# Side-chain replacements in a minibinder against a PadR family regulator

The surface covered by this binder was a largely hydrophobic patch with a polar rim, formed where the target's N-terminus met neighboring helices and loops. The target was a PadR family transcriptional regulator from Bacillota, possibly a single domain of it, and the binder was a three-helix protein of 64 residues. All structures and binding effects described here came from computation, and none was measured.

Target sequence: MFDAAFKLLNLFSQVGEIHGRKKLQKMVHLLKKGGVAFPFKYEYHHYGPYSAQLQSEINSLVYNGFLAEKKENDTYVYSLTDQGRRFKEKLAECLHYQFEIKKTLVNLLAEKNSQFLEMVSTFAFLIDAGYDAAAAKEKCLELKPHLQKHIDEAIAFYEKNFLQ

Starting binder: MTEKEELKYAERAFIRLVKKEVGIGNPELTQKFRDFFREFPGYLKEFVLRDLSDEYREVVREES

On the target, M1, F2, F66, F87, L91, C94 and L95 supplied the nonpolar surface, bordered by E57, S60, N64, Q83, R86 and K90. Each mutant was made from, and compared with, the working design, meaning the best sequence up to that point. Replacements always refer to binder positions.

## K32L+F36Y+F47D

In helix 2, binder K32 touched target C94, and binder F36 lay against target F87, K90, L91, C94 and L95. In helix 3, binder F47 covered target M1 and F2. The mutant was predicted to be severely damaging and could not be placed reliably on the target. Bringing a hydroxyl and a carboxylate onto nonpolar surfaces may have been costly.

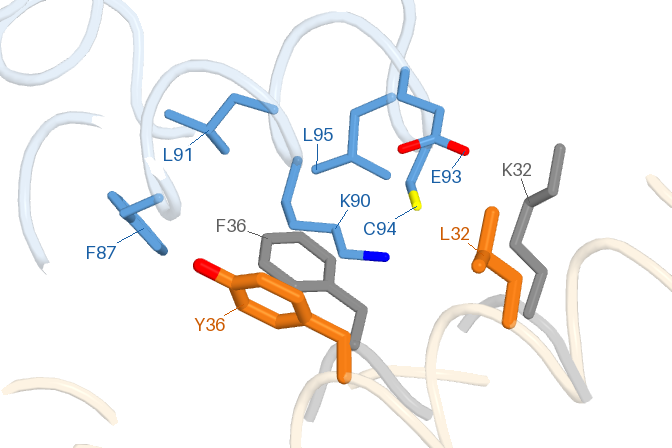
Binder F36Y and K32L are overlaid on the earlier pose near target F87, K90, L91, C94 and L95, with old side chains gray, new ones orange and target residues blue. Throughout, dashed lines are the polar contacts of just the one model drawn; the description keeps to bonds found in a majority of the models.

## E39D+F40D+F47R

Binder E39, in helix 2, formed a salt bridge with target R86. The adjacent loop residue F40 touched target F66, Q83, R86, F87 and K90, while binder F47 covered the target's N-terminus. The replacements were predicted to be tolerated, with no clear gain, and were not kept.

Both aspartates paired with target K90. Binder R47 still lay on target M1 and F2, adding a salt bridge to target E57 and a hydrogen bond to target S60. These polar links plausibly offset the lost aromatic packing.

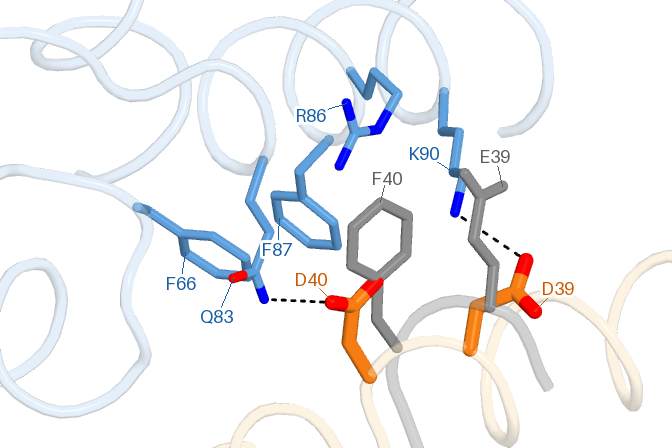
Binder F40D and E39D are shown with target F66, Q83, R86, F87 and K90.

## V18I+F36T

Binder V18, in helix 1, touched target M1 and L95, and binder F36 rested along the target helix spanning F87 to L95. This pair underperformed badly in silico and gave no dependable binding geometry. Threonine probably could not fill the ring's space, although the isoleucine may also have contributed.

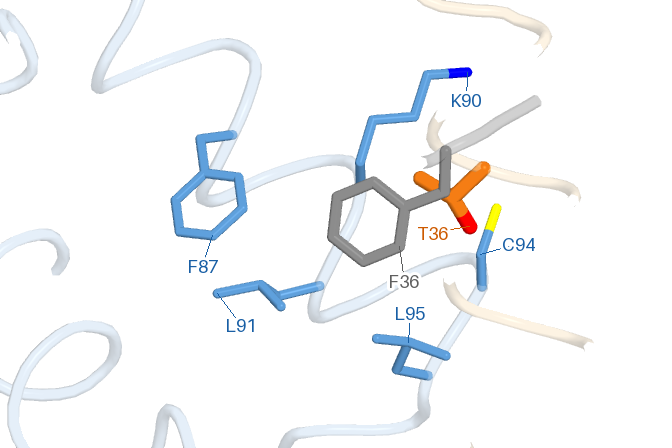
Binder F36T is shown against target F87, K90, L91, C94 and L95.

## L17V+V18E+F40A

In helix 1, binder L17 grazed target M1, and its neighbor V18 met target M1 and L95. Binder F40 lay around target F66 and F87. The mutant was inferior by the score, and its placement was uncertain. Likely liabilities were a charge beside nonpolar residues and the removal of the loop's ring.

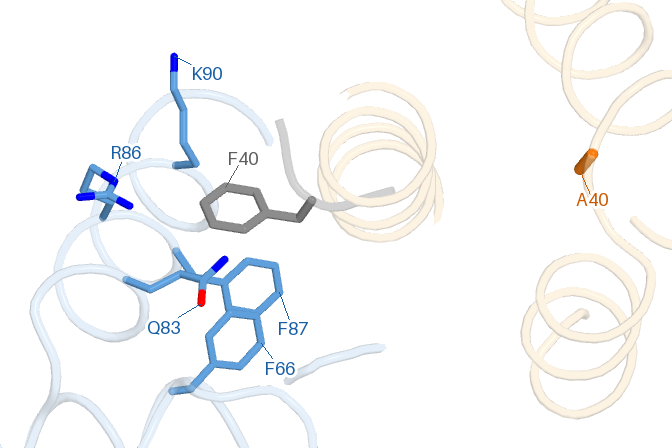
Binder F40A is overlaid on the earlier pose beside target F66, Q83, R86, F87 and K90.

## F40Q+F47V

Two binder rings were replaced: F40, near target F66 and F87, and F47, on target M1 and F2. The change was computed to be strongly unfavorable, and no trustworthy complex emerged. This working design may have had too little packing elsewhere to make up for both losses.

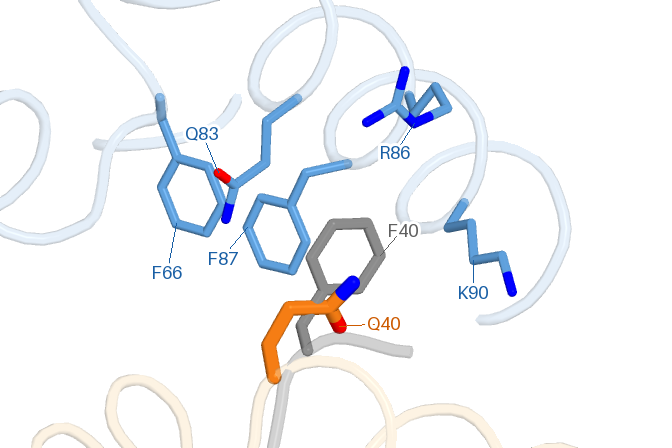
Binder F40Q is shown among target F66, Q83, R86, F87 and K90.

## E21R+L44P

Binder E21, in helix 1, leaned on target M1, while binder L44, in helix 3, contacted target F2 and F87. The mutant was far inferior by the score and had no well-defined pose. Proline lacks the backbone NH used in helical hydrogen bonding and may have distorted helix 3, though its effect could not be separated from the charge reversal.

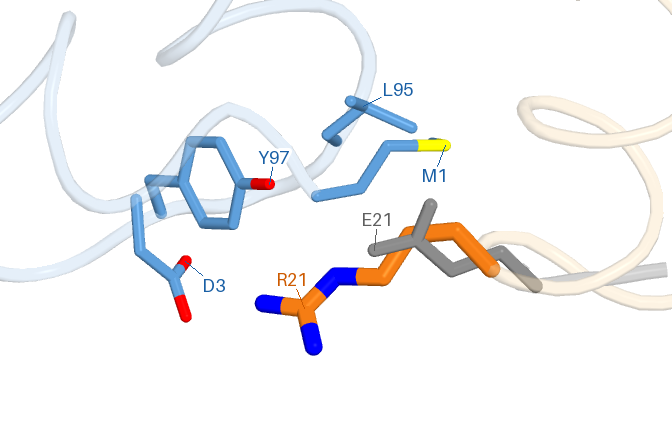
Binder E21R is shown near target M1, D3, L95 and Y97.

## K32F+Y43Q

Binder K32 touched target C94, and binder Y43 reached from helix 3 to target F2, N64, F66 and F87. The pair was predicted to be highly damaging, leaving the new contacts unresolved. Glutamine was probably a poor substitute for a ring nestled among target phenylalanines, but K32F could have shared the blame.

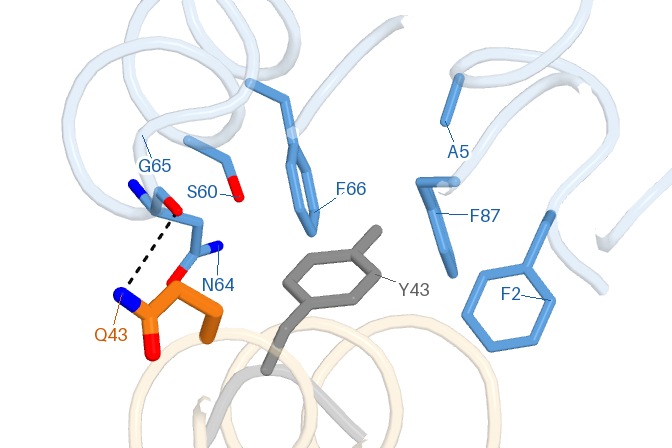
Binder Y43Q is shown with target F2, A5, S60, N64, F66 and F87.

## L44K

Binder L44, which sat against target F2 and F87, was replaced alone. Lysine was computed to be unfavorable, and the binder could not be positioned with confidence. The likely cost was drawing a charged amine out of water into a hydrophobic site.

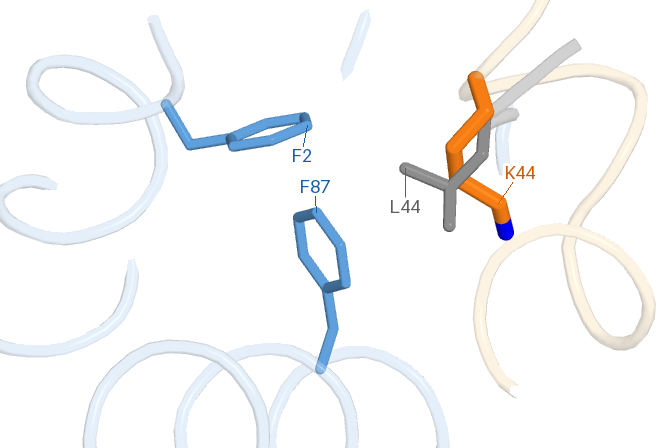
Binder L44K is shown beside target F2 and F87.

## F33V+F36A

Both replacements shortened rings in helix 2, where binder F33 touched target L95 and binder F36 covered the surface around target L91. The mutant underperformed heavily in silico, so the starting sequence remained the working design. No reliable pose was found, perhaps because this face of the helix had lost so much nonpolar bulk.

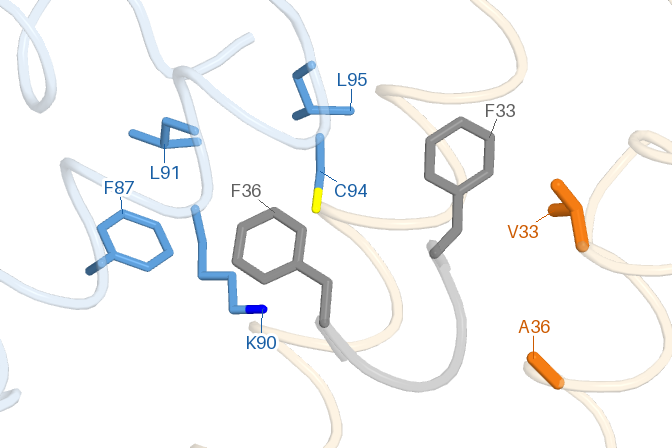
Binder F36A and F33V are overlaid on the earlier pose against target F87, K90, L91, C94 and L95.

## L52F

Binder L52, in the loop after helix 3, had no consistent contact with the target. Phenylalanine there was predicted to be highly advantageous, and L52F entered the working design. The new ring rested on target M1. Its larger, flatter surface probably reached a flexible methionine side chain that leucine had been unable to hold.

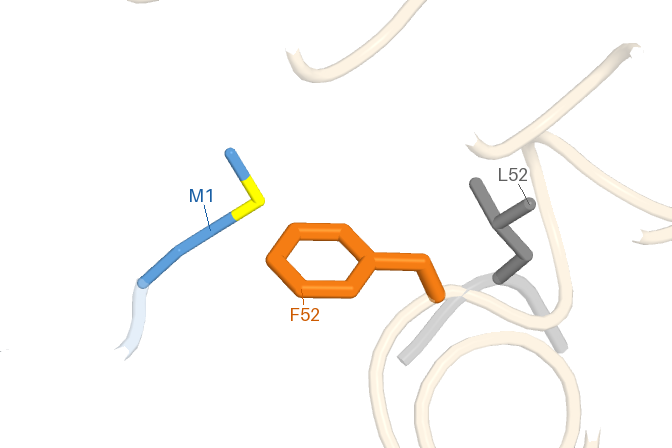
Binder L52F is shown next to target M1.

## F14W+V18E+E39D

In helix 1, binder F14 met target F2 and binder V18 met target L95. Binder E39 was paired with target R86. The combination was computed to be very unfavorable, with no credible binding arrangement. Crowding by tryptophan or a carboxylate beside leucine could have been responsible. E39D had appeared in a tolerated mutant, making it a weaker suspect.

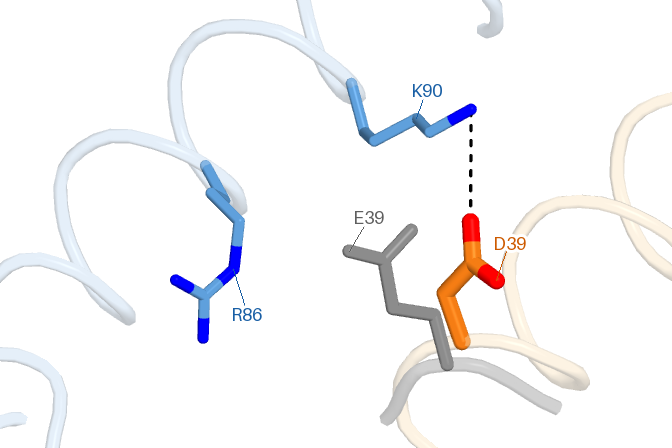
Binder E39D is shown with target R86 and K90.

## V18Y

Binder V18, in contact with target L95, was exchanged for a large aromatic residue. The mutant was far inferior by the score and was set aside.

The tyrosine touched target M1 and L95, and binder F33 also reached target L95. However, binder F14 lost target F2, and binder V22 lost target L95. The ring may have pushed helix 1 out of position, illustrating how a residue can gain contacts at its neighbors' expense.

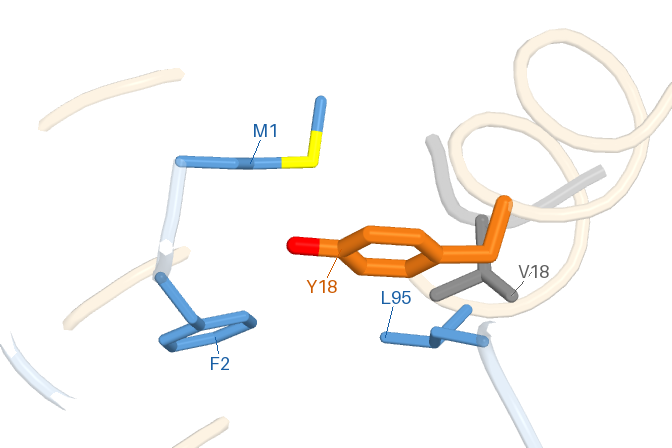
Binder V18Y is shown near target M1, F2 and L95.

## L29F+F47V

Binder L29, in helix 2, made no regular target contact, whereas binder F47 covered target M1 and F2. This mutant outperformed the working design in silico, and both replacements were carried forward.

Binder F29 stayed off the interface, and V47 retained only target F2. Elsewhere, binder F14, F33 and Y43 gained target M1, L95 and A5, respectively. With binder F52 now covering target M1, a smaller residue at 47 may have let its neighbors settle closer. An effect of F29 on the binder's own fold was also possible.

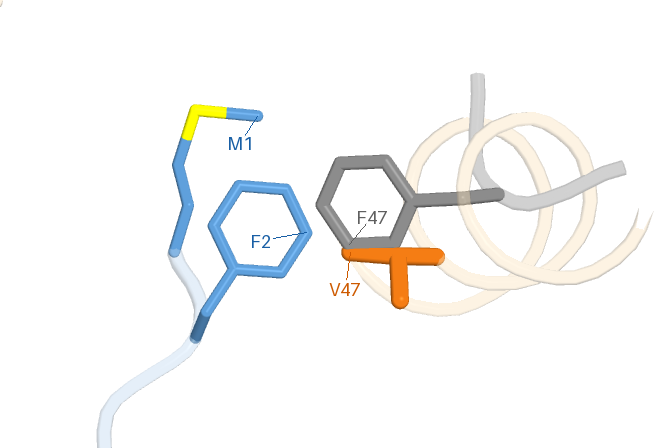
Binder F47V is shown beside target M1 and F2.

## F33L

Binder F33 now lay on target C94 and L95. Leucine was predicted to be tolerated, but brought no clear benefit, and the working design stayed unchanged. It kept contact with target C94. Binder K32 gained a salt bridge to target E93, while binder Y43 lost its contact with target A5 and its hydrogen bond to target E57. Such shifts apparently cancelled out.

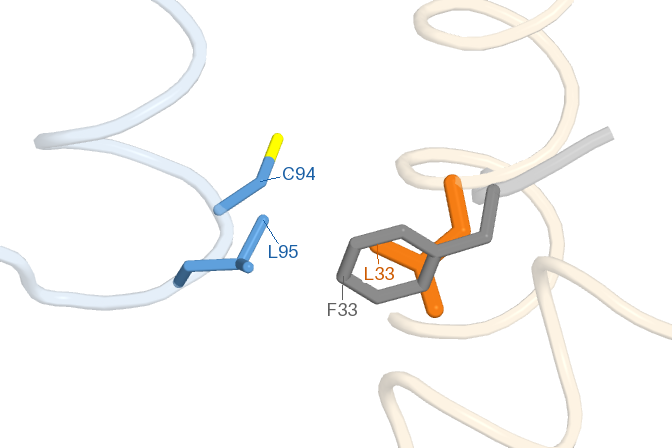
Binder F33L is shown against target C94 and L95.

## V18S+F33L+F40Q

Binder V18 touched target L95, binder F33 touched target C94 and L95, and binder F40 met target F66, R86, F87 and K90. The mutant was superior by the score and became the working design.

Binder S18 and L33 only brushed the target, while Q40 lay against target F66 and Q83. Binder E39 lost its salt bridge to target R86, but binder E21 gained hydrogen bonds to target Y97 and the backbone of target M1. Smaller side chains may have made room for that approach, although no single replacement could be credited.

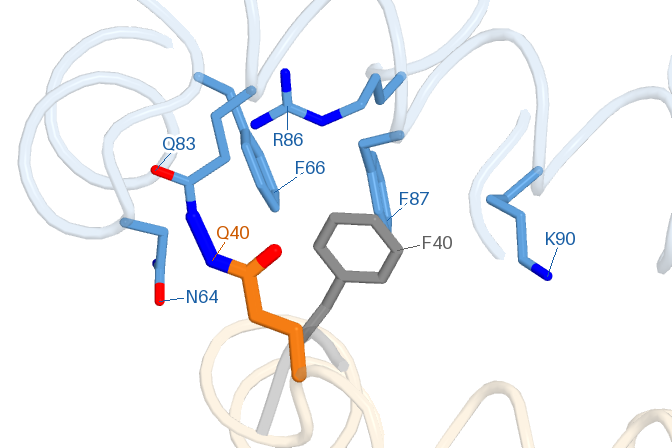
Binder F40Q is shown with target N64, F66, Q83, R86, F87 and K90.

## Q40K+G42A+F52Y

Binder Q40 contacted target F66 and Q83, binder G42 in helix 3 skimmed target N64, and binder F52 covered target M1. Together the replacements were predicted to be severely damaging.

Binder K40 and Y52 kept their partners and formed hydrogen bonds to target Q83 and the target M1 backbone, respectively, while A42 made no lasting contact. Binder K32 and F36 both lost target C94, and binder Y43 lost target A5. The binder may have shifted, but these changes did not fully explain so large a drop.

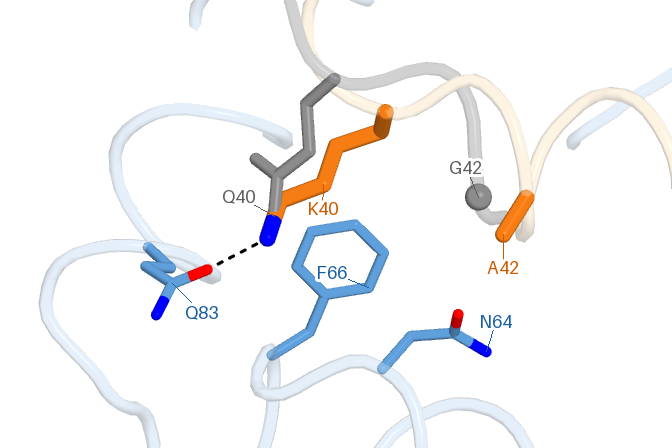
Binder Q40K and G42A are shown near target N64, F66 and Q83.

## F36L+V47Y+F52L

Binder F36 lay along the target helix around L91, binder V47 touched target F2, and binder F52 touched target M1. The mutant underperformed by a wide margin in silico, and its pose was unresolved. Reversing the favorable L52F replacement probably contributed, possibly compounded by reduced coverage at 36 or added bulk at 47.

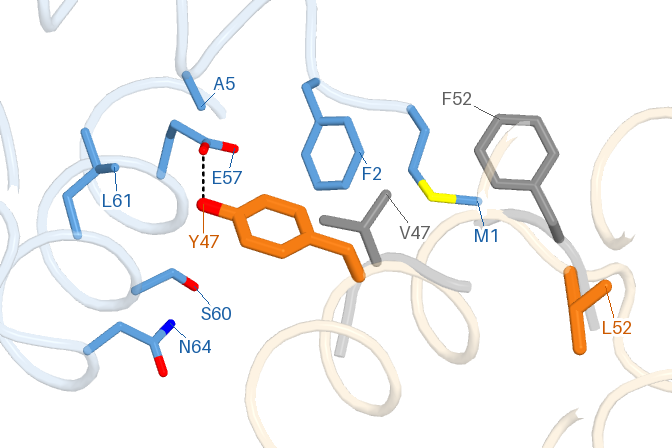
Binder V47Y and F52L are shown with target M1, F2, A5, E57, S60, L61 and N64.

## Y43W+L44F

Binder Y43 sat among target F2, A5, L61, N64, F66 and F87 and hydrogen-bonded to target E57. Binder L44 shared target F2 and F87. Enlarging both was computed to be strongly unfavorable, and no convincing complex resulted. The site may have lacked room, and tryptophan also removed the tyrosine hydroxyl.

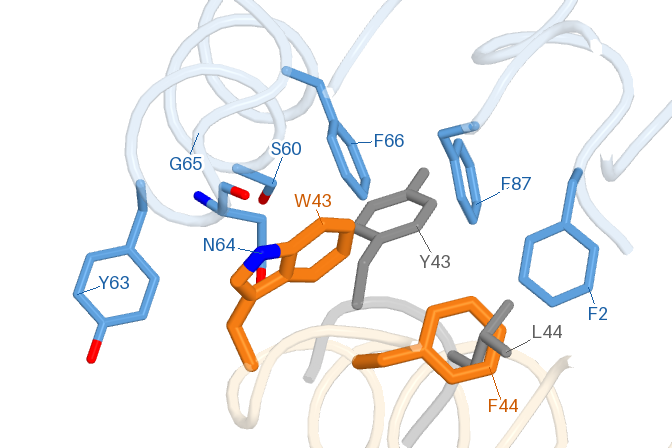
Binder Y43W and L44F are overlaid on the earlier pose near target F2, S60, Y63, N64, F66 and F87.

## L33F+F36Y+Q40F

Binder L33 lightly touched target C94 and L95, binder F36 covered target F87, K90, L91, C94 and L95, and binder Q40 met target F66 and Q83. The mutant was far inferior by the score and was not adopted.

Binder Y36 kept the same partners, and both restored phenylalanines made target contacts. However, binder E21 lost its hydrogen bond to the target M1 backbone, and binder K32 lost target C94. A poorly solvated hydroxyl at 36, or the combined bulk, may have outweighed the added packing.

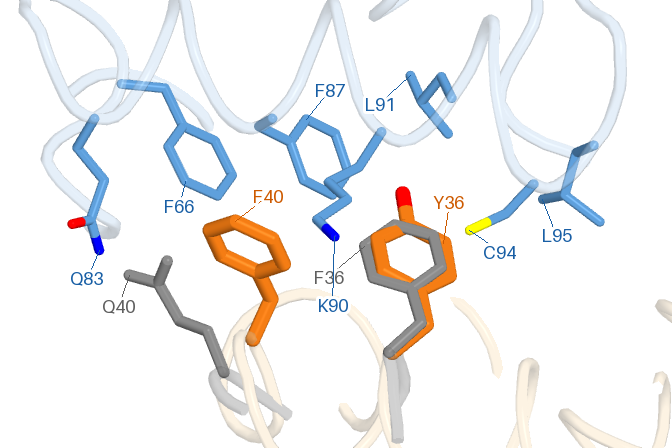
Binder F36Y and Q40F are shown against target F66, Q83, F87, K90, L91, C94 and L95.

## V18S+L29F+F33L+F40Q+F47V+L52F

The best design overall carried these replacements. It was far superior to the start by the score, and its interface was predicted with confidence.

Final binder: MTEKEELKYAERAFIRLSKKEVGIGNPEFTQKLRDFFREQPGYLKEVVLRDFSDEYREVVREES

It contained F40Q+F47V, a pair computed to be strongly unfavorable in the starting sequence. Their effect evidently depended on the surrounding residues, perhaps especially on binder F52 covering target M1.

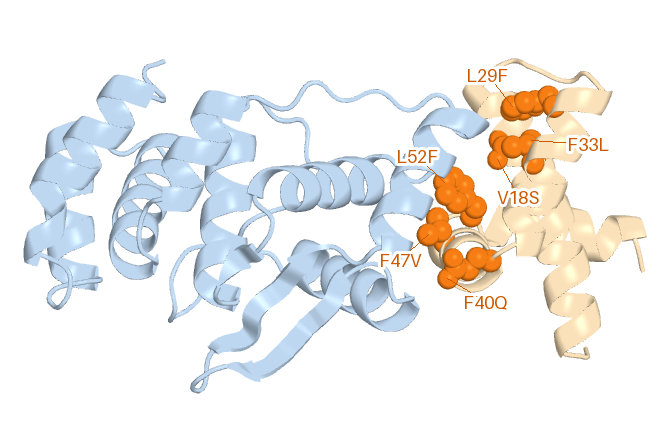
The whole final complex is shown with the target pale blue, the binder pale orange and side chains that differ from the start as orange spheres.

## What this target wanted from a binder

The predictions favored a hydrophobic center built from binder F36, Y43 and L44. Phenylalanine lay along the target helix from F87 to L95, tyrosine fitted among target F2, F66 and F87 while bonding to target E57, and leucine adjoined target F2 and F87. Every mutant altering this center underperformed, although only position 44 was tested alone. Covering target M1 with phenylalanine at binder position 52 gave the clearest individual gain, with binder F14 and L17 also touching that methionine.

Around the center, the predictions favored modest side chains at binder positions 18, 33 and 47, and accepted glutamine at 40, in the right combination. Polar binder residues matched the rim: E21 with target Y97 and the M1 backbone, E39 with target K90, E46 with target S60 and N64, and R50 with target E57.

The predictions argued against lysine at binder position 44 and a bulky ring at 18. Less directly, they disfavored glutamate at 18, proline in helix 3, shrinking or hydroxylating F36, and replacing Y43. Extra local contacts were no assurance of better predicted binding when neighboring residues lost theirs.